# A nanobody against a bacterial GIY-YIG nuclease family protein

Our target is a bacterial GIY-YIG nuclease family protein, with this sequence: MADQDLMMVREIANELGRSKSHIHRVVERLGIEILKQKGERTRGQIAHFIRADDYPRILEDLTPSSDEESAHEALHGTGSFYLICLEPDLDPNRFKVGFGADVNERLRRHKTSAPFARIIKTWPCKALWEKTAIDCVSQGCERLHTEVFRAENIGDVLGRGDSFFGLMPEPMDSEP

Our starting nanobody, numbered sequentially along its chain, is: EVQLVESGGGLVQAGGSLRLSCVASGITFGNYLSAWYRQPPGNERDWVATISDGKSVYADSVKGRFTVSRDNAKNTLYLQMNSLEPEDTATYYCWDGQNDIWGQGTLVTVSS

Modelled complex:
């Protein structure tokens, strides 16, 4: 009865093709109560459940409008600030900057449209630092697109990046 | 409740100086990254300076004229603005990099 009215968050995440942490953030945003249970269904481990009556609310919230959740995660995540040169041999002063939790995965995606793209440098970074870091390193550069710039000298961009990220110790995840 | 409150803006003649203050409540500036931005009339918000743990970087347009500092005992971020120019006319905003919180701004007007 009560157990049949409960849905395990891990199983919901798997069914919807989302991470458990994503489902937890949706549940928190919607004010849905998390129930902690253990028993035979969980092999004696504590697991997180929601009421089955709340599942449709999760489905509705996840309908193609997850941009706000992705932005929230980007604001609070830890990762790397990257400087990528899109055409290093032909146009070495045209570069892209940004933040990503997995810069190599980010580079692989960019190589679909820019096959010669190369990471020039990365710095440890928190998501909230990205905007002010971009503002610092891109000073005096021509903006070509939202995340793409042309410098007069890419060495100046590198120097600004080194100066900016030299302001702070490494992110909390890299220092105990 | 986390809040940032800027003050110290006003009307000043070119060549003059002002010191802006940003008092934080509900958070501690401490060793967290903080910044000043400004929004000139009719334009987008521009980055001015960033400070972390007593070190700072500046936009080229203000370097050598503006100094950002922090007084942890008063939980206050400062922007000392010297040799002001009419192009420095803007609403100045304080930003907290831990919580992505902005103040309401303080207006600086620099007359010729």
């Amino acid at each position: 009865m009560a157990d049949q009215d409960l849905m395990m968050v891990r199983e919901i995440a798997n069914e919807l093709g989302r991470s458990k942490s994503h489902i937890h953030r949706v549940v928190e945003r919607l004010g849905i109560e998390i129930l902690k249970q253990k028993g035979e269904r969980t092999r004696g481990q504590i697991a997180h459940f929601i009421r089955a009556d709340d599942y449709p609310r999760i489905l509705e919230d996840l309908t193609p409008s997850s941009d706000e959740e992705s932005a929230h995660e980007a604001l609070h995540g830890t990762g790397s600030f990257y400087l990528i040169c899109l055409e290093p041999d032909l146009d070495p002063n045209r570069f892209k900057v940004g933040f990503g939790a997995d810069v190599n995965e980010r580079l692989r995606r960019h190589k679909t449209s820019a096959p010669f793209a190369r990471i020039i440098k990365t710095w440890p970074c928190k998501a909230l630092w990205e905007k002010t870091a971009i503002d610092c390193v891109s000073q005096g550069c021509e903006r070509l697109h939202t995340e793409v710039f042309r410098a007069e000298n890419i060495g100046d961009v590198l120097g600004r990046g080194d100066s900016f990220f030299g302001l702070m110790p490494e992110p909390m995840d890299s220092e105990p | 409740e986390v809040q940032l409150v800027e003050s110290g803006g006003g009307l000043v003649q070119a060549g003059g100086s002002l010191r802006l203050s940003c008092v934080a409540s509900g958070i501690t500036f401490g060793n967290y990254l903080s910044a000043w931005y400004r929004q000139p009339p009719g334009n987008e918000r521009d980055w001015v300076a960033t400070i972390s743990d007593g070190k700072s970087v500046y936009a080229d347009s203000v370097k050598g004229r503006f100094t950002v500092s922090r007084d942890n005992a008063k939980n206050t971020l400062y922007l000392q603005m010297n040799s002001l120019e009419p192009e420095d006319t803007a609403t100045y905003y304080c930003w907290d990099g831990q919580n992505d919180i902005w103040g309401q701004g303080t207006l600086v007007t620099v007359s010729s």

Every structure and effect we discuss is a model's prediction, and none has been checked by experiment.

## The loops facing Leu128, Trp129 and Phe164

We begin with tryptophan in place of the binder's Leu33 and phenylalanine in place of Asn99. Leu33, in CDR1, rests against the target's Trp129, while Asn99, in CDR3, has no lasting contact. If these mutations are applied, predicted binding goes down sharply. The model can no longer place the binder with confidence. Tryptophan may be too bulky here, though we cannot separate the two mutations. The starting design remains our reference, the best design so far.

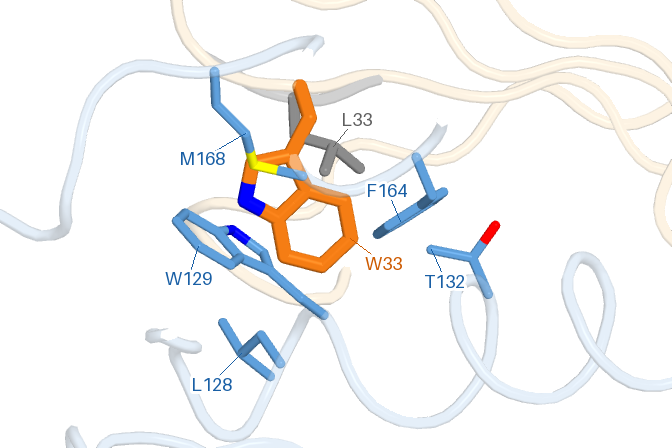
Tryptophan in place of Leu33, overlaid on the earlier pose near Trp129 and Thr132, with the old side chain gray, the new one orange and target residues blue. These views use one predicted model apiece and draw its polar contacts as dashes; the text counts only contacts that most of the models share.

Next, in CDR2, come phenylalanine in place of Ser52 and isoleucine in place of Val57. Ser52 grazes the target's Met168, and Val57 lies against its Phe164 and Leu167. If these mutations are made, the binder is expected to bind better. Phe52 reaches Pro169, Ile57 adds Ser163 to valine's partners, and the binder's Asp60 gains a salt bridge with the target's Arg160. Larger nonpolar side chains probably cover this greasy patch more fully, although neither earns the credit alone. We carry both forward in a new reference.

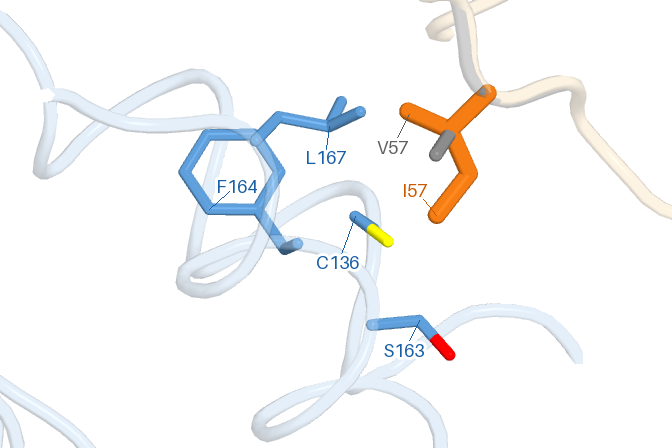
Isoleucine in place of Val57 near Ser163, Phe164 and Leu167, with the old binder overlaid on the new pose.

Now take alanine in place of Gly97, a CDR3 residue that brushes the target's Leu128. This mutation seems to enhance predicted affinity. The pose shifts, yet alanine still only brushes Leu128, so the contacts do not explain the gain. Perhaps the methyl group steadies a flexible loop. Ala97 joins the reference.

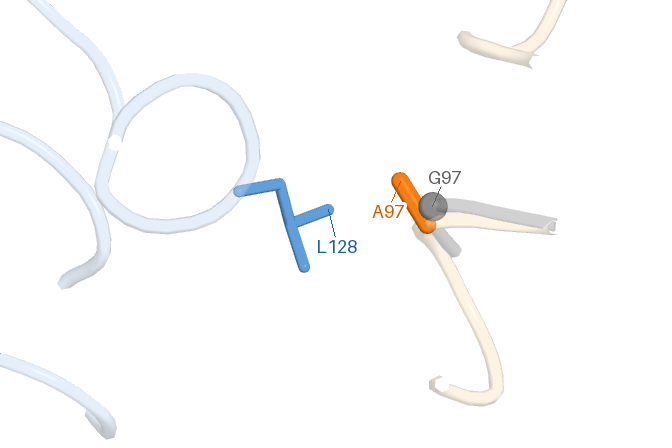
Alanine in place of Gly97 beside Leu128, with the old binder overlaid on the new pose.

## The surface around Thr132

Our next candidate has phenylalanine in place of Leu33 and tyrosine in place of Phe52. In the reference, Leu33 touches the target's Trp129 and Thr132, and Phe52 its Met168 and Pro169. If these mutations are applied, computed binding goes down.

Phe33 keeps leucine's partners and adds Phe164 and Met168, while Tyr52 holds only Pro169. The pose moves, and the binder's Trp47 and Thr50 lose their hydrogen bonds to Thr132, though Trp47 now leans against it. The added bulk may gain nonpolar contact at the expense of well-aligned polar groups. We keep the reference.

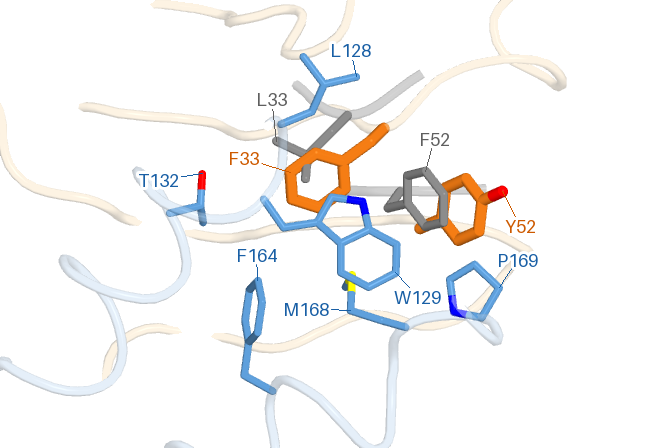
Phenylalanine in place of Leu33 and tyrosine in place of Phe52, with Trp129, Thr132, Phe164, Met168 and Pro169.

Consider tyrosine in place of Leu33, serine in place of Thr50 and isoleucine in place of Ala97. The old residues respectively contact the target's Trp129 and Thr132, hydrogen-bond to Thr132, and graze Leu128. If these mutations are made, the binder is predicted to bind far worse. No reliable pose emerges. This is another setback involving an aromatic ring at position 33, which suggests crowding, but either companion mutation could be responsible.

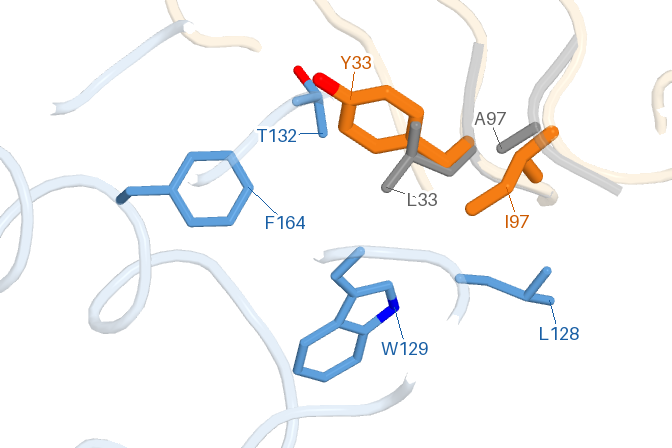
Tyrosine in place of Leu33 and isoleucine in place of Ala97, overlaid on the earlier pose near Leu128, Trp129 and Thr132.

Then we have glutamine in place of Thr50, aspartate in place of Phe52 and tyrosine in place of Asp100. Thr50 bonds to the target's Thr132, Phe52 covers Met168 and Pro169, and Asp100 has no regular partner. The combination seems to diminish predicted affinity greatly, and the model finds no convincing arrangement. Glutamine may be too long for threonine's hydrogen bond, and aspartate brings a charge to a nonpolar surface, but neither idea is tested alone.

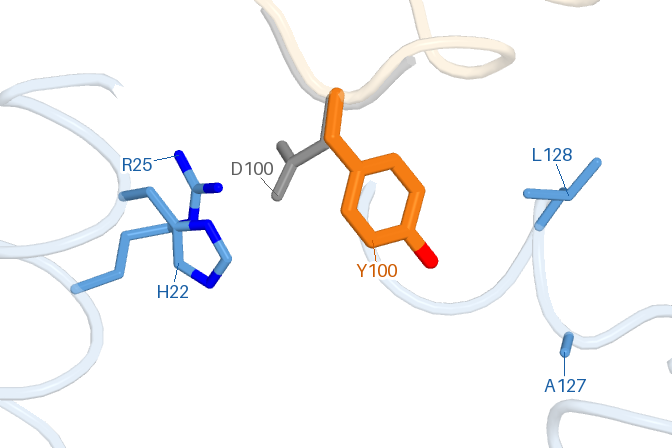
Tyrosine in place of Asp100, overlaid on the earlier pose near His22, Arg25 and Leu128.

## The contacts with Leu167, Lys131 and Leu128

Here we put leucine in place of Phe52, threonine in place of Ile57 and aspartate in place of Trp95. Phe52 meets the target's Met168 and Pro169, Ile57 its Ser163, Phe164 and Leu167, and Trp95 its Lys131. If these mutations are applied, modelled binding goes down steeply. The binder's placement becomes uncertain. Each mutation removes nonpolar surface, a plausible shared cause, and any attraction between aspartate and Lys131 apparently cannot compensate.

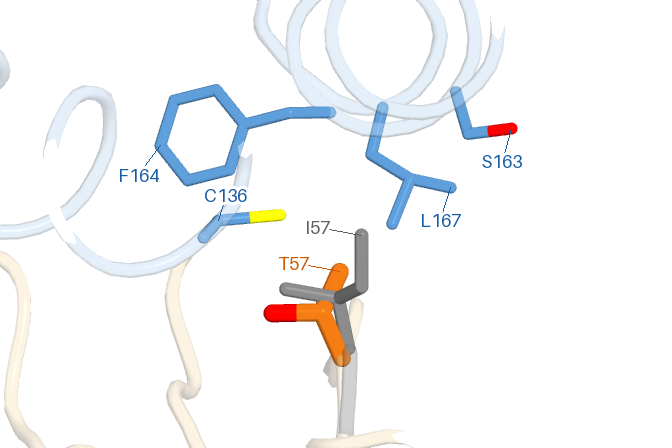
Threonine in place of Ile57, overlaid on the earlier pose near Ser163, Phe164 and Leu167.

Now try isoleucine in place of Leu33, serine in place of Ala59 and glycine in place of Ala97. Leu33 sits against the target's Trp129 and Thr132, while the alanines lightly touch Gln139 and Leu128 respectively. If these mutations are made, the binder is expected to bind worse. All three positions keep their partners in a shifted pose, and the binder's Trp95 picks up Thr132, so the contacts offer little explanation. Undoing the earlier gain from Ala97 is a reasonable suspect.

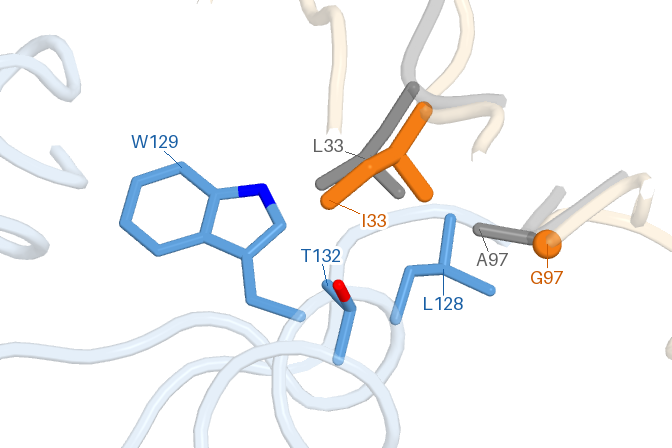
Isoleucine in place of Leu33 and glycine in place of Ala97, with Leu128, Trp129 and Thr132.

Next is glutamate in place of Gln98, which skims the target's Leu128. The mutation seems to leave predicted affinity intact. Glu98 settles against His76, in a target loop, without an evident benefit. This position probably lies far enough toward the edge to tolerate a charge. The reference keeps glutamine.

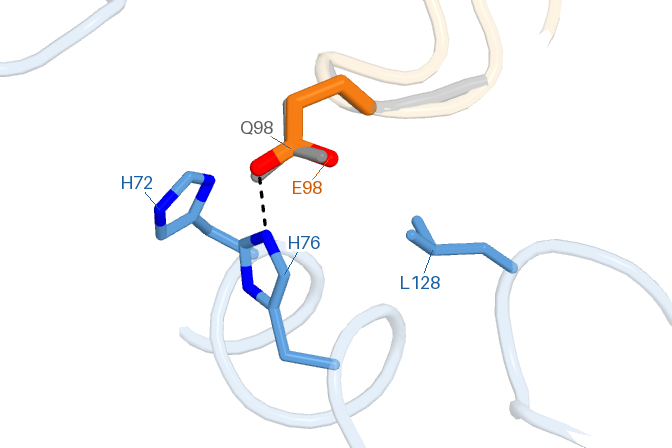
Glutamate in place of Gln98 near His72, His76 and Leu128, with the old binder overlaid on the new pose.

We return to threonine in place of Ile57, this time alone. Isoleucine nestles against the target's Ser163, Phe164 and Leu167. If this mutation is applied, predicted binding goes down sharply, and no dependable pose remains. Notice that threonine is shaped much like the original valine, with a hydroxyl where valine has a methyl. The likely problem is therefore polarity against a hydrophobic patch. This mutation could by itself account for the loss in the earlier candidate that contained it.

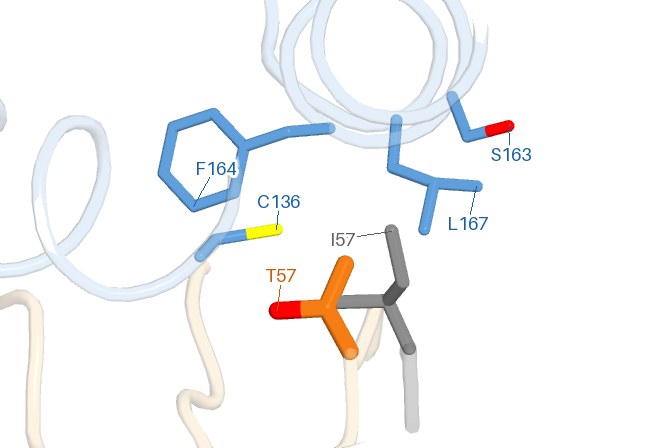
Threonine in place of Ile57, with Cys136, Ser163, Phe164 and Leu167.

The following candidate has isoleucine in place of Leu33 and alanine in place of Ser56. Leu33 contacts the target's Trp129 and Thr132, and Ser56 just reaches Leu167. If these mutations are made, the binder is predicted to bind about equally well.

Ile33 retains only Trp129, and Ala56 still skims Leu167. As the pose shifts, the binder's Ile57 gains the target's Cys136, while Trp47 loses its hydrogen bond to Thr132. These changes may roughly cancel. Position 33 appears to accept either aliphatic isomer, but the reference stays as it is.

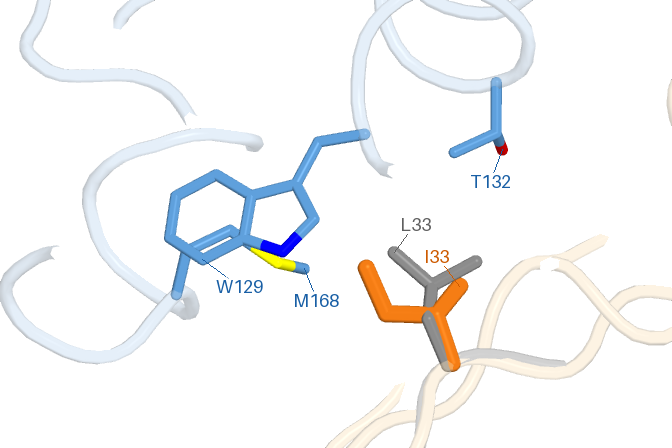
Isoleucine in place of Leu33 near Trp129, Thr132 and Met168, with the old binder overlaid on the new pose.

## The CDR2 strand and the CDR3 edge

Take proline in place of Ile57 and tryptophan in place of Asp100. Ile57 covers the target's Ser163, Phe164 and Leu167, whereas Asp100 makes no consistent contact. The pair seems to diminish predicted affinity severely, leaving the model unsure where the binder sits. Proline restricts the backbone and lacks an amide hydrogen, so it may distort this strand. We cannot rule out a contribution from the tryptophan.

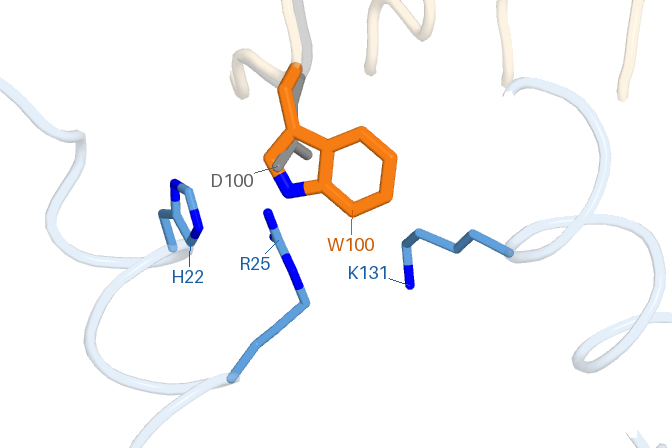
Tryptophan in place of Asp100, overlaid on the earlier pose near His22, Arg25 and Lys131.

Now we put aspartate in place of Ala97, which has only a glancing contact with the target's Leu128. If this mutation is applied, computed binding goes down a long way, and no trustworthy pose is found. A carboxylate beside leucine may lose water without gaining a partner, or it may disturb the loop. Even a lightly touching position can be selective.

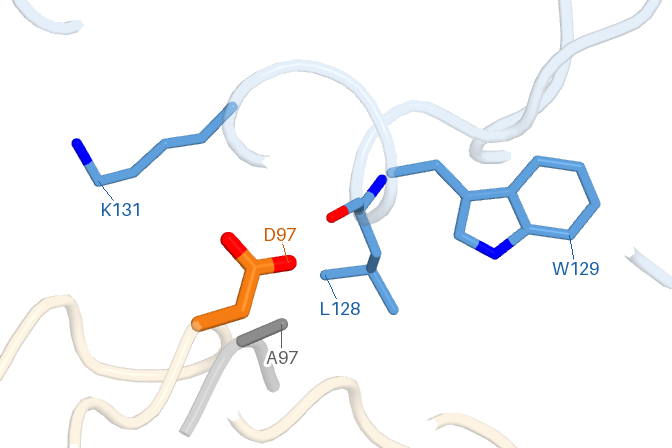
Aspartate in place of Ala97, with Leu128, Trp129 and Lys131.

Next come aspartate in place of Ser56, serine in place of Tyr58 and glutamate in place of Gln98. Ser56 grazes the target's Leu167, Tyr58 has no steady partner, and Gln98 grazes Leu128. If these mutations are made, the binder is expected to bind better.

Asp56 still grazes Leu167, Ser58 has no partner either, and Glu98 brushes His76 and Leu128. The binder's Asp60 now fits against the target's Gln139. Such modest changes do not clearly explain the gain. Glu98 alone made little difference, which points to CDR2 or to the combination. All three mutations enter the new reference.

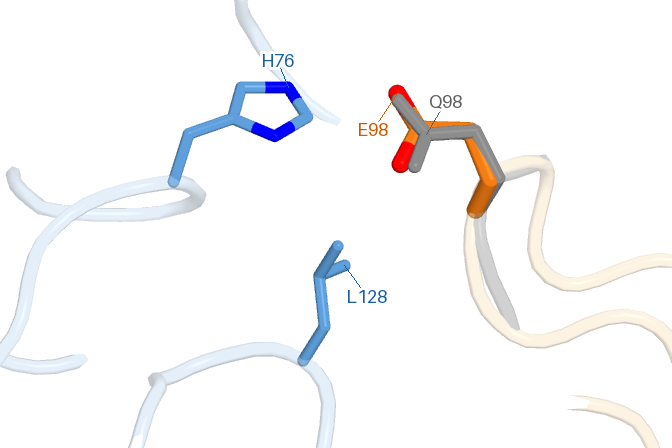
Glutamate in place of Gln98 near His76 and Leu128, with the old binder overlaid on the new pose.

Consider histidine in place of Ile57, the residue lying against the target's Ser163, Phe164 and Leu167. This mutation seems to diminish predicted affinity drastically. The model cannot settle on a pose. A flat, polar ring probably suits this patch poorly, and together with the threonine result it suggests a need for a branched hydrocarbon side chain.

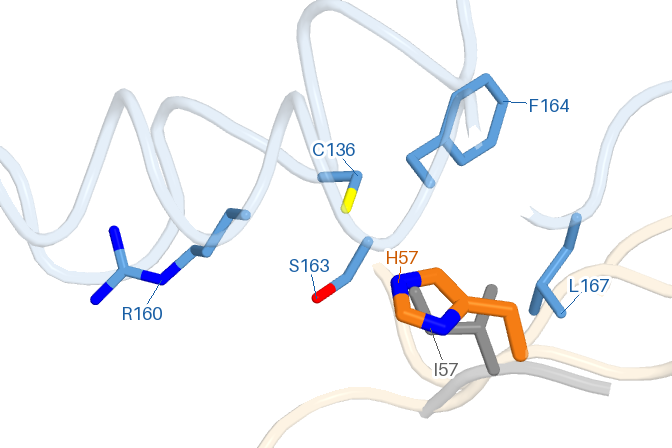
Histidine in place of Ile57, with Arg160, Ser163, Phe164 and Leu167.

We turn to arginine in place of Gly26, serine in place of Thr50 and isoleucine in place of Ala59. Gly26, in CDR1, has no stable contact, Thr50 hydrogen-bonds to the target's Thr132, and Ala59 lightly touches Gln139. If these mutations are applied, predicted binding goes down markedly.

Arg26 finds no partner, Ser50 keeps the hydrogen bond, and Ile59 still only skims Gln139. But the pose shifts. The binder's Tyr37 stops resting against the target's Asp135, and Asp60 loses both its close fit with Gln139 and its salt bridge with Arg160. The bulkier isoleucine may displace neighboring Asp60, though no candidate isolates it. We keep the reference.

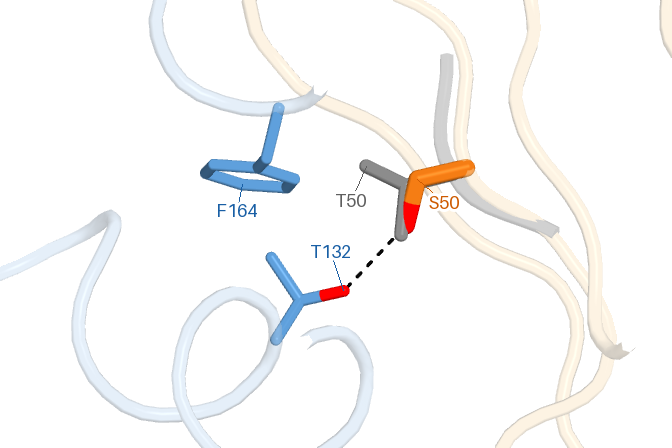
Serine in place of Thr50, with Thr132 and Phe164.

## The whole interface

The best design overall carries Phe52, Asp56, Ile57, Ser58, Ala97 and Glu98. It is predicted to bind far better than the starting nanobody, with moderate confidence in the modelled interface.

Its sequence is: EVQLVESGGGLVQAGGSLRLSCVASGITFGNYLSAWYRQPPGNERDWVATIFDGKDISADSVKGRFTVSRDNAKNTLYLQMNSLEPEDTATYYCWDAENDIWGQGTLVTVSS

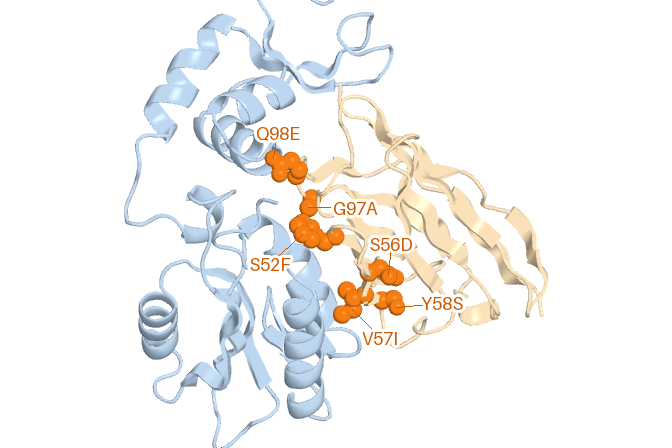
The final complex, with the target pale blue, the binder pale orange and the side chains that differ from the start as orange spheres.

So what does this target want? The predictions favor nonpolar cover for its hydrophobic surface. The clearest case is the binder's position 57, with isoleucine against the target's Ser163, Phe164 and Leu167. They also favor phenylalanine at 52 against Met168 and Pro169, a leucine-sized aliphatic residue at 33 against Trp129, and a small alanine at 97 beside Leu128.

They favor keeping the supporting contacts too. The binder's Trp47 and Thr50 hydrogen-bond to the target's Thr132, Tyr37 bonds to Asp135, and Trp95 and Trp102 lie against Lys131. The binder's Asp60 pairs with Arg160 and makes a backbone hydrogen bond with Gln139. New negative charges are tolerated at the peripheral positions 56 and 98.

The predictions argue against threonine or histidine at 57 and aspartate at 97. More tentatively, since these mutations never appear alone, they discourage aromatic rings at 33, proline at 57, extra bulk at 59, and aspartate at 52 or 95.